Interviewer: One arginine stands out on this target, positively charged and close to a histidine, a lysine and an exposed phenylalanine. What does it belong to, and what faces it?

Designer: It belongs to a PH (Pleckstrin Homology) domain-containing protein from Bacillaceae, and the sequence may cover just one domain of it. The binder is a 66-residue miniprotein that meets it with two helices. All the effects on binding discussed here come from a structure prediction model, not from laboratory tests.

Interviewer: Here are the two starting sequences.
Target: MLSKKQALAGIQQHLIVDEIIEDSIMTHYKAESGFSGLAGNASTSGVPVKGVLASTNLRILFYGELAQELPVFREVYYKDVTDIKEKKEPFALFKSIPVYIISHKDRDTFTSRGYPDELTKLQAFFKKVQDNHLKQEENI
Starting binder, the first template: NELKEIERILKLYTKDFKSHKKKVKKNRKKGFTDDELEDFIEKLQNYKDEIKYLKEQIKELKKALQ

Predicted structure:
């Protein structure tokens, strides 16, 4: 299980020339169930992976570890994002929580797991990303 | 099935937690302060939190199977 500092070091290893981290939070990545023919993701069976979600001048990055230090890395360039949505998902018997879904040619889901402080951080993170990198400015 | 996989992961996290707890205890005996061990102590708390979450999920899944 990573500390935030260790997870940011994992992000740093993936940065390219002139790429800088603008924001980062600790959160949980949830792989989509039922991937047909896909391989390489360490998170299966719906267990969320703890890690860091980061924004840079180029893309959204996630770096986390499943048990036994198995790395999980996800990336989405801003130019490839088609949508970012908050959506309610089943969480417990007769209970739902909001999650954040990045849509591109794949789907990456981030969950607070029902913890209000993490949800507030997720909401702030994606508001900044939307405002800084995805918002069309024409009508301020 | 989902319950069996979560129980497997809980077992792995519990093993890693115990190993990491011993590592922190050993470094404290060597005279490292908690400030010097900040990352290790955060990691220990992260194990505690994730283990608690998985135990709650197992409880909820077992209720759903009644």
């Amino acid at each position: 299980m990573l500390s935030k500092k260790q997870a940011l070091a994992g992000i740093q290893q993936h940065l390219i020339v002139d790429e800088i981290i603008e924001d980062s939070i600790m959160t949980h990545y949830k792989a989509e169930s039922g991937f047909s023919g896909l391989a390489g993701n360490a998170s299966t069976s719906g267990v969320p992976v703890k890690g860091v979600l980061a924004s840079t001048n180029l893309r959204i990055l996630f770096y986390g570890e499943l048990a036994q230090e198995l790395p999980v890395f996800r990336e989405v360039y801003y130019k490839d994002v088609t949508d970012i949505k908050e959506k309610k998902e089943p969480f417990a018997l007769f209970k739902s929580i909001p999650v954040y879904i990045i849509s591109h040619k794949d789907r990456d889901t981030f969950t607070s797991r029902g913890y209000p402080d993490e949800l507030t951080k997720l909401q702030a993170f994606f508001k900044k990303v939307q405002d800084n990198h995805l918002k069309q400015e024409e009508n301020i | 099935n989902e319950l069996k996989e979560i129980e497997r992961i809980l077992k792995l996290y519990t093993k890693d937690f115990k190993s990491h707890k011993k590592k922190v205890k050993k470094n404290r005996k060597k005279g490292f302060t908690d400030d010097e061990l900040e990352d290790f102590i955060e990691k220990l708390q992260n194990y505690k939190d994730e283990i608690k979450y998985l135990k709650e999920q197992i409880k909820e899944l077992k209720k759903a199977l009644q």

Designer: The arginine is target Arg113. In the starting model, binder Glu50 forms a salt bridge with it and hydrogen-bonds to target His28, while binder Tyr53 packs against it, target Pro48 and target Phe91. Nearby, binder Asn46 hydrogen-bonds to target Lys50 and to the backbone of target Leu2. On the first helix, binder Ile9 covers target Val47, and Asp16 hydrogen-bonds to the backbone of target Gln68.

Interviewer: Take Y47W/D49E/E50Y first. What do those positions do?

Designer: Binder Tyr47 packs on target Met1 and hydrogen-bonds to its backbone. Asp49 only grazes target Arg113, and Glu50 makes the charged contacts just described. This candidate is predicted to bind far worse, so the template stays. The model finds no dependable placement, so there are no new contacts to read. Losing the negative charge of Glu50 beside basic residues may contribute, but three changes share the result.

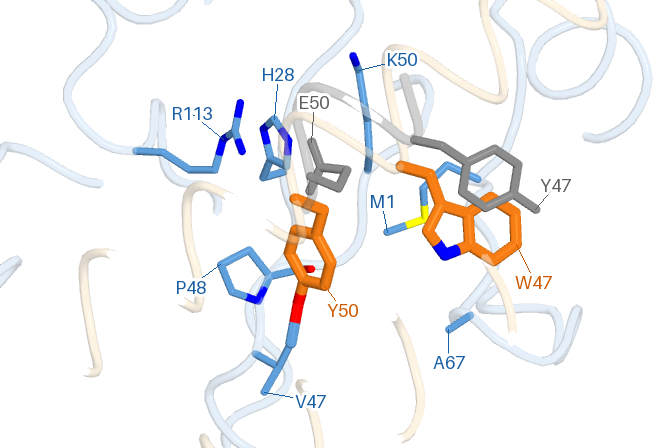
Close-up of E50Y/Y47W near target Met1, His28, Val47, Pro48, Lys50, Ala67 and Arg113, with old side chains gray, new ones orange and target residues blue. In every panel, a dashed line is a polar contact in that particular model; some don't hold up in repeat predictions, and the text doesn't count them.

Interviewer: Now D39N/N46D, which swaps an acid for an amide and an amide for an acid.

Designer: Binder Asp39 packs on target Ser3 and Lys5; Asn46 packs on target Met1 and Lys50, with its two hydrogen bonds. Predicted binding is weaker, and the template is unchanged. Asp46 gains a salt bridge with target Lys50 but loses the link to the Leu2 backbone, and Asn39 has no lasting contact. The binder also shifts, and Asp16 and Glu42 lose hydrogen bonds to the target's backbone. One new charge pair probably doesn't repay those polar losses.

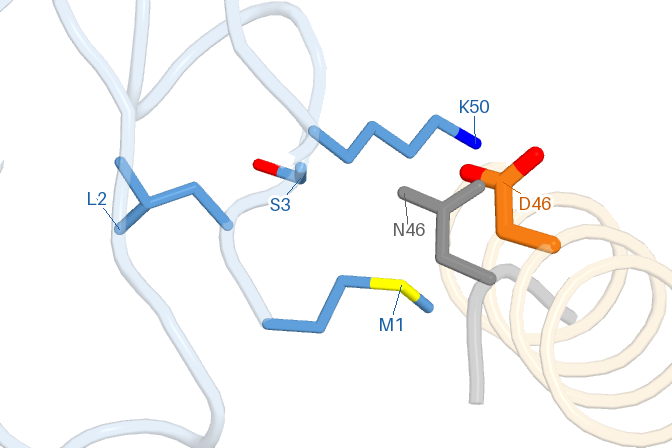
Close-up of N46D with target Met1, Leu2, Ser3 and Lys50.

Interviewer: And I6F/H20L, on the first helix?

Designer: Binder Ile6 lightly touches target Val47, and His20 has no steady partner. The candidate is predicted to bind about as well as the template, which is kept. Phe6 now packs on target Gly46 and Val47, and binder Leu54 also reaches Val47, while Leu20 still touches nothing steadily. Asp16 loses its hydrogen bond to the Gln68 backbone, which may offset the extra nonpolar contact.

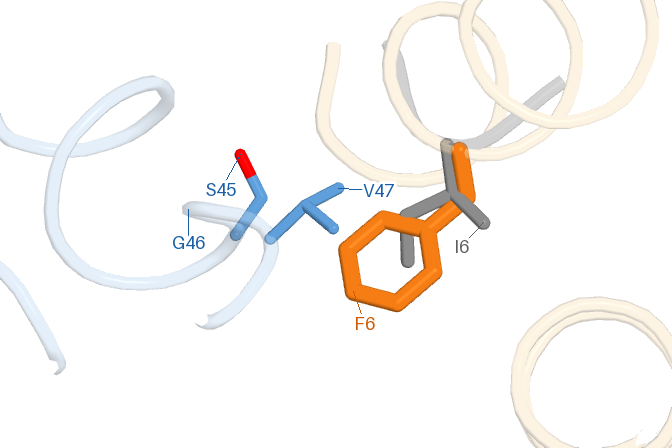
Close-up of I6F with target Ser45, Gly46 and Val47.

Interviewer: N46W/E50L puts two nonpolar side chains on the second helix. What do they replace?

Designer: They replace the hydrogen bonds of Asn46 to target Lys50 and the Leu2 backbone, and the contacts of Glu50 with target His28, Lys50 and Arg113. There is a large predicted loss, and the template stands. No reliable pose emerges. Neither new side chain can supply the lost acid or amide, a plausible reason, though the pair can't be separated.

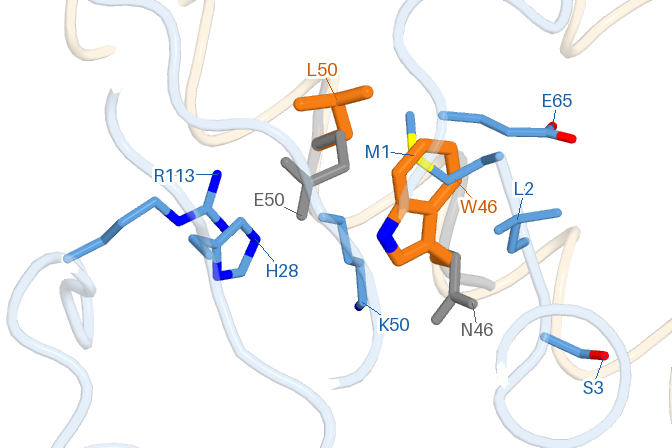
Close-up of N46W/E50L, laid onto the earlier design's pose, with target Met1, Leu2, Ser3, His28, Lys50, Glu65 and Arg113.

Interviewer: What about E2L/L54Y?

Designer: Binder Glu2 has no steady contact, and Leu54 just reaches target Val47. Even so, this candidate is predicted to bind far worse, and it isn't carried forward. The model gives no trustworthy pose, and the modest old contacts don't explain so large a drop.

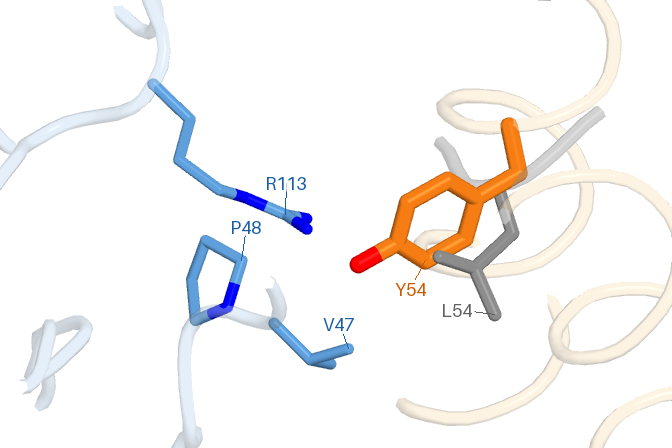
Close-up of L54Y with target Val47, Pro48 and Arg113.

Interviewer: D49Y/E60L also works at the margins. Where do those residues sit?

Designer: Both are on the second helix: Asp49 brushes target Arg113, and Glu60 brushes target Ala92. Predicted binding is weaker, so the template remains. Leu60 does pack on Ala92, but Tyr49 finds no steady partner. Removing an acid near Arg113 might cost something, yet the contacts leave the result largely unexplained.

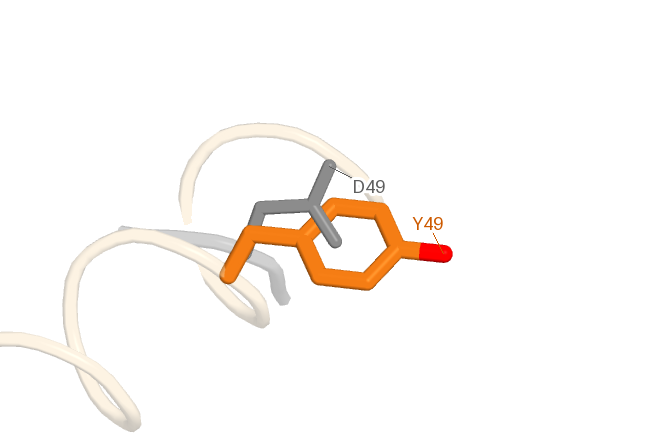
Close-up of D49Y, where no target residue is close enough to be drawn.

Interviewer: Y13F/Y47I changes two tyrosines. What do they hold?

Designer: Binder Tyr13 packs on target Met1 and Ala67; Tyr47 packs on Met1 and hydrogen-bonds to its backbone. The model predicts a large loss, and the template doesn't change. It can't place the binder with confidence. Isoleucine has no hydroxyl to keep the Met1 hydrogen bond, which may matter, but Y13F could share the blame.

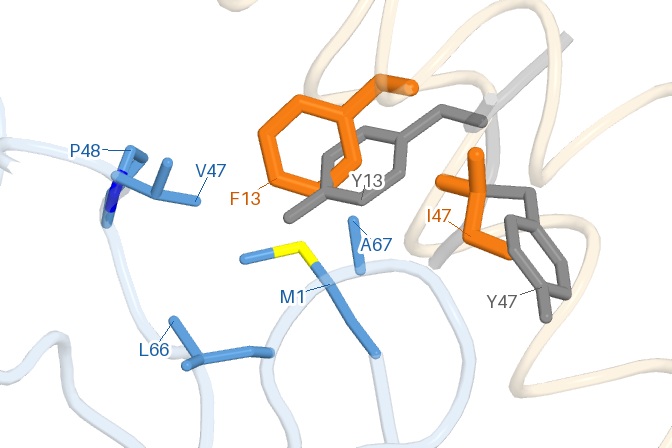
Close-up of Y13F/Y47I with target Met1, Val47, Pro48, Leu66 and Ala67.

Interviewer: D16L/E42A/K43G trims three polar side chains. What were they doing?

Designer: Asp16 and Glu42 hydrogen-bond to the backbones of target Gln68 and Lys4, respectively. Glu42 also packs on target Ser3, and binder Lys43 packs on target Met1. The candidate is predicted to bind far worse and is dropped. Its pose is too uncertain to read. Two hydrogen-bonding acids disappear at once, a likely part of the cause.

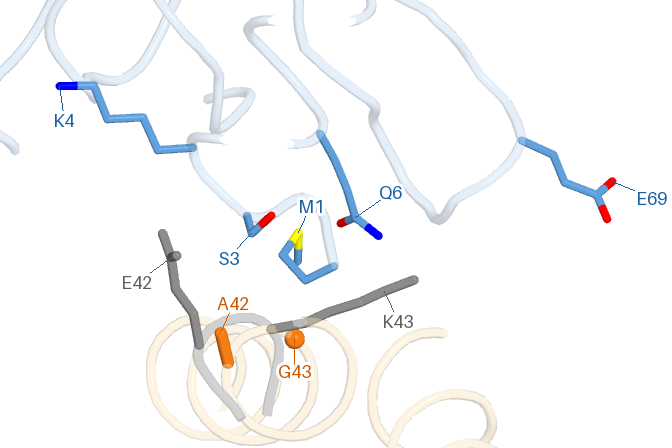
Close-up of K43G/E42A with target Met1, Ser3, Lys4, Gln6 and Glu69.

Interviewer: K43L/L54F/E60Y goes the other way and adds bulk. What is there beforehand?

Designer: Lys43 packs on target Met1, while Leu54 and Glu60 lightly touch target Val47 and Ala92. This one is predicted to bind worse; the template holds. Phe54 packs on target Val47 and Pro48, and Tyr60 on target Pro90, Phe91 and Ala92, but Leu43 hardly meets Met1. The binder shifts too, costing the hydrogen bonds of Asp16 to the Gln68 backbone and Asn46 to the Leu2 backbone. The added aromatic contact probably doesn't make up for them.

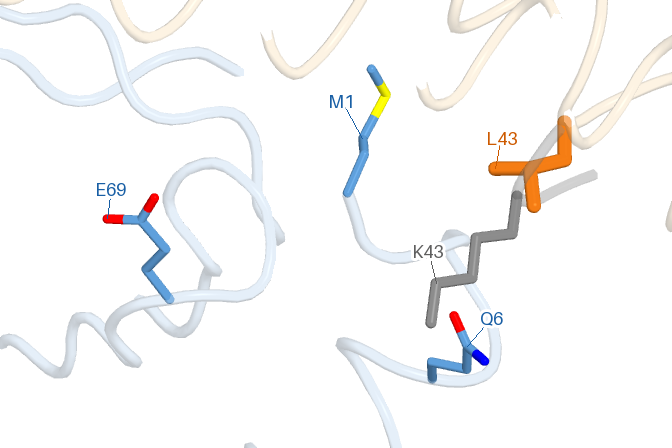
Close-up of K43L with target Met1, Gln6 and Glu69.

Interviewer: Next, E5N/Y53W, with one change on each helix.

Designer: Glu5 has a slight contact with target Thr44, and Tyr53 packs on target Pro48, Phe91 and Arg113. The candidate is predicted to bind better and becomes the template. Trp53 keeps Pro48 and Arg113 and trades Phe91 for target Tyr115; Asn5 only skims Val47. A larger aromatic surface is a reasonable explanation, though E5N comes with it.

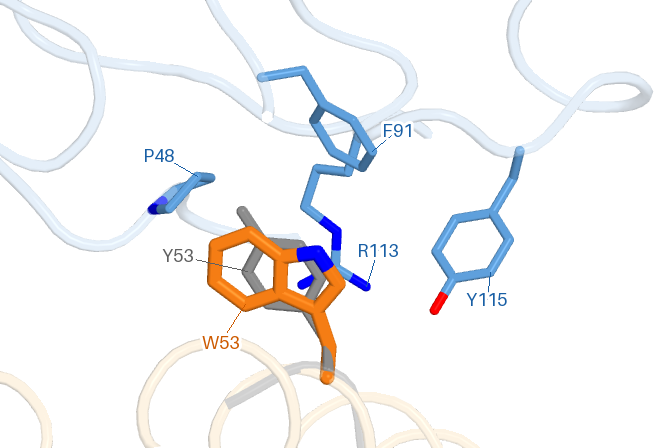
Close-up of Y53W with target Pro48, Phe91, Arg113 and Tyr115.

Interviewer: On that new template, what does E2L/D16E alter?

Designer: Glu2 has no steady partner. Asp16 packs on target Gln68 and hydrogen-bonds to both its side chain and its backbone. Predicted binding is stronger, so these changes are carried forward as well. Leu2 packs on target Gly46, and Glu16 keeps the backbone hydrogen bond. Elsewhere, Trp53 hydrogen-bonds to the Arg113 backbone and Glu56 to target Tyr115. New nonpolar contact with the acid retained fits the gain, but the credit is shared. E2L also appears in the much weaker E2L/L54Y, so its company or background seems to matter.

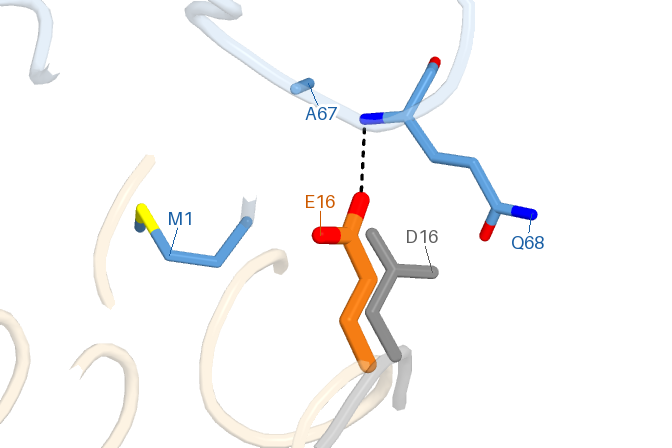
Close-up of D16E with target Met1, Ala67 and Gln68.

Interviewer: I9V/N46F comes next. What is at stake?

Designer: Ile9 packs on target Val47 and Leu66, and Asn46 still holds target Lys50 and the Leu2 backbone. The prediction is a large loss, leaving the template in place. No firm pose is available. Phenylalanine can't replace the amide's hydrogen bonds, which may explain much of it; the smaller valine may add to the harm.

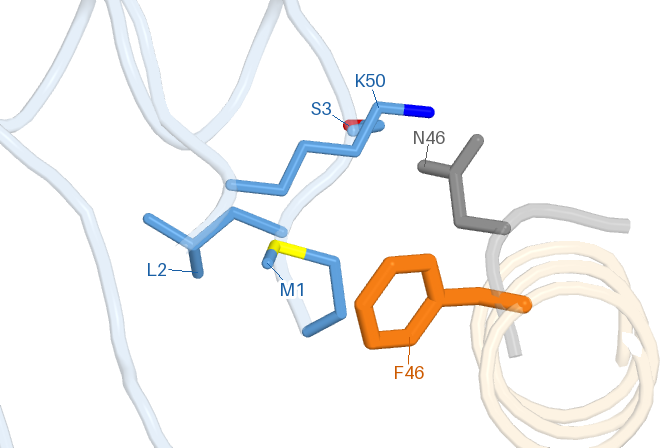
Close-up of N46F with target Met1, Leu2, Ser3 and Lys50.

Interviewer: And I6F/N27Y/N46F, which has the same change at 46 in different company?

Designer: Ile6 touches target Val47 lightly, Asn27 has no steady contact, and Asn46 has the role just described. Again the candidate is predicted to bind far worse, and the template survives. The model can't settle the binder's position. The lost amide is again a likely factor, but not an isolated one.

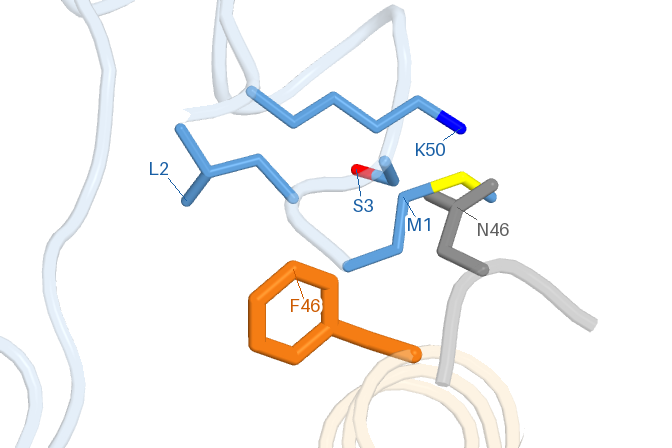
Close-up of N46F with target Met1, Leu2, Ser3 and Lys50.

Interviewer: I41L/N46F/E60D?

Designer: Ile41 has no steady target contact, Glu60 packs on target Phe91, and Asn46 is the polar anchor as before. Predicted binding is much weaker, so nothing is carried forward. The pose is unreliable here too. I41L and E60D are modest swaps, which makes the missing amide the likelier suspect.

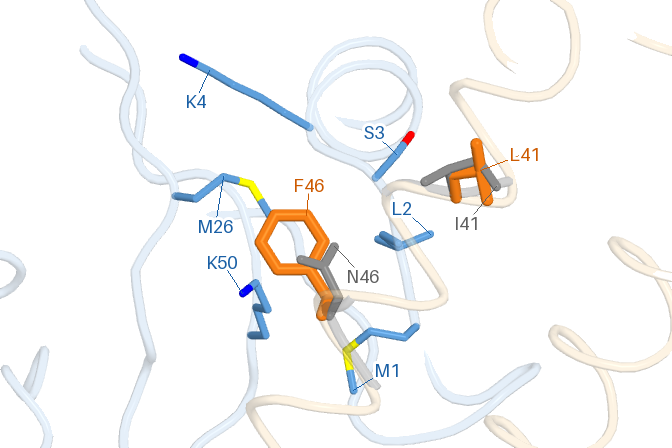
Close-up of N46F/I41L, laid onto the earlier design's pose, with target Met1, Leu2, Ser3, Lys4, Met26 and Lys50.

Interviewer: Then I6F/R8T/Q57M. What do the old residues touch?

Designer: Ile6 grazes target Val47. Arg8 packs on target Ser43 and hydrogen-bonds to its backbone, and Gln57 packs on target Phe91. A predicted gain follows, and this candidate becomes the template. Phe6 packs on target Val47, Pro48 and Phe91, and Met57 stays on Phe91, while Thr8 barely meets target Ala42. Some hydrogen bonds vanish, including the one from Glu56 to Tyr115. More nonpolar contact around Phe91 may outweigh them, though the three changes aren't separated.

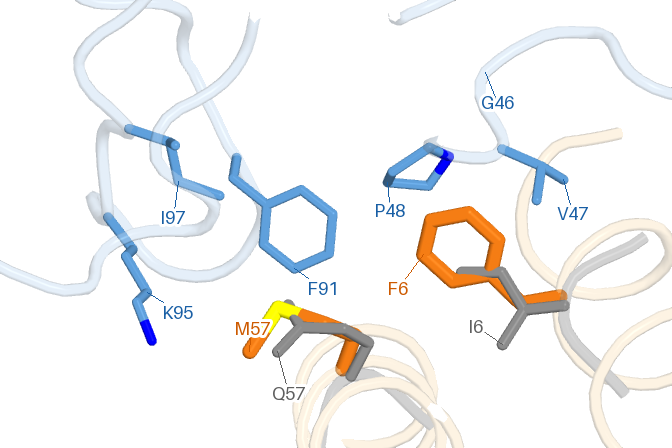
Close-up of I6F/Q57M with target Gly46, Val47, Pro48, Phe91, Lys95 and Ile97.

Interviewer: And N46F/L61M?

Designer: Asn46 keeps its hydrogen bonds to target Lys50 and the Leu2 backbone, and Leu61 packs on target Phe91. The candidate is predicted to bind far worse, so the template stays. No dependable contacts can be listed. Losing the amide's polar contacts is again the simplest inference, with L61M as a possible contributor.

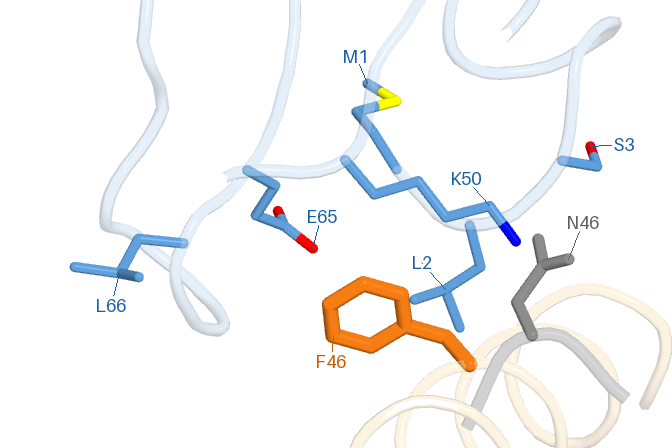
Close-up of N46F with target Met1, Leu2, Ser3, Lys50, Glu65 and Leu66.

Interviewer: Which design finishes as the overall best?

Designer: The one from I6F/R8T/Q57M, which also carries E5N/Y53W and E2L/D16E. It is predicted to bind far better than the starting design, with a confident modelled interface.
Final binder: NLLKNFETILKLYTKEFKSHKKKVKKNRKKGFTDDELEDFIEKLQNYKDEIKWLKEMIKELKKALQ

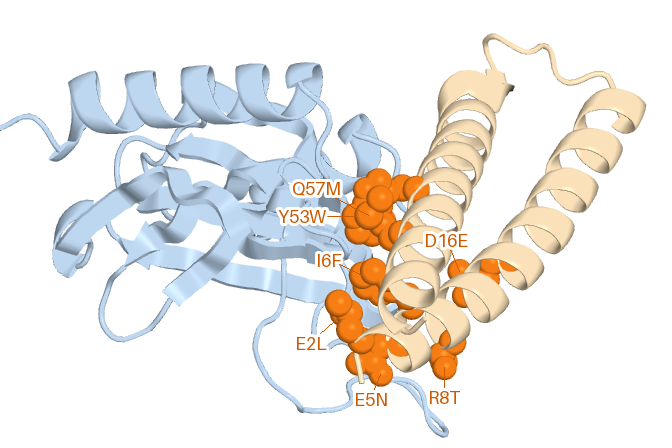
The whole final complex, with the target pale blue, the binder pale orange and the side chains that differ from the start shown as orange spheres.

Interviewer: So what does this target want from a binder?

Designer: The predictions favor a polar second helix flanked by nonpolar contacts. At binder position 46, asparagine suits target Lys50 and the Leu2 backbone; aspartate, tryptophan and phenylalanine all appear in weaker candidates, always alongside other changes. At 50, an acid suits His28, Lys50 and Arg113, and both nonacidic replacements come with large predicted losses. Tyrosine at 47 and an acid at 42 are also worth keeping, with less certainty. At 16, either acid can serve the Gln68 backbone.

Around target Val47, Pro48 and Phe91, the predictions favor nonpolar or aromatic side chains: leucine at 2, phenylalanine at 6, isoleucine at 9, tryptophan at 53, methionine at 57 and leucine at 61. Phenylalanine at 6 is neutral in one setting and part of a gain in another, so context counts. What to avoid is buying bulk with polar anchors: extra aromatics at 54 and 60 add contacts, yet that candidate is still predicted to bind worse.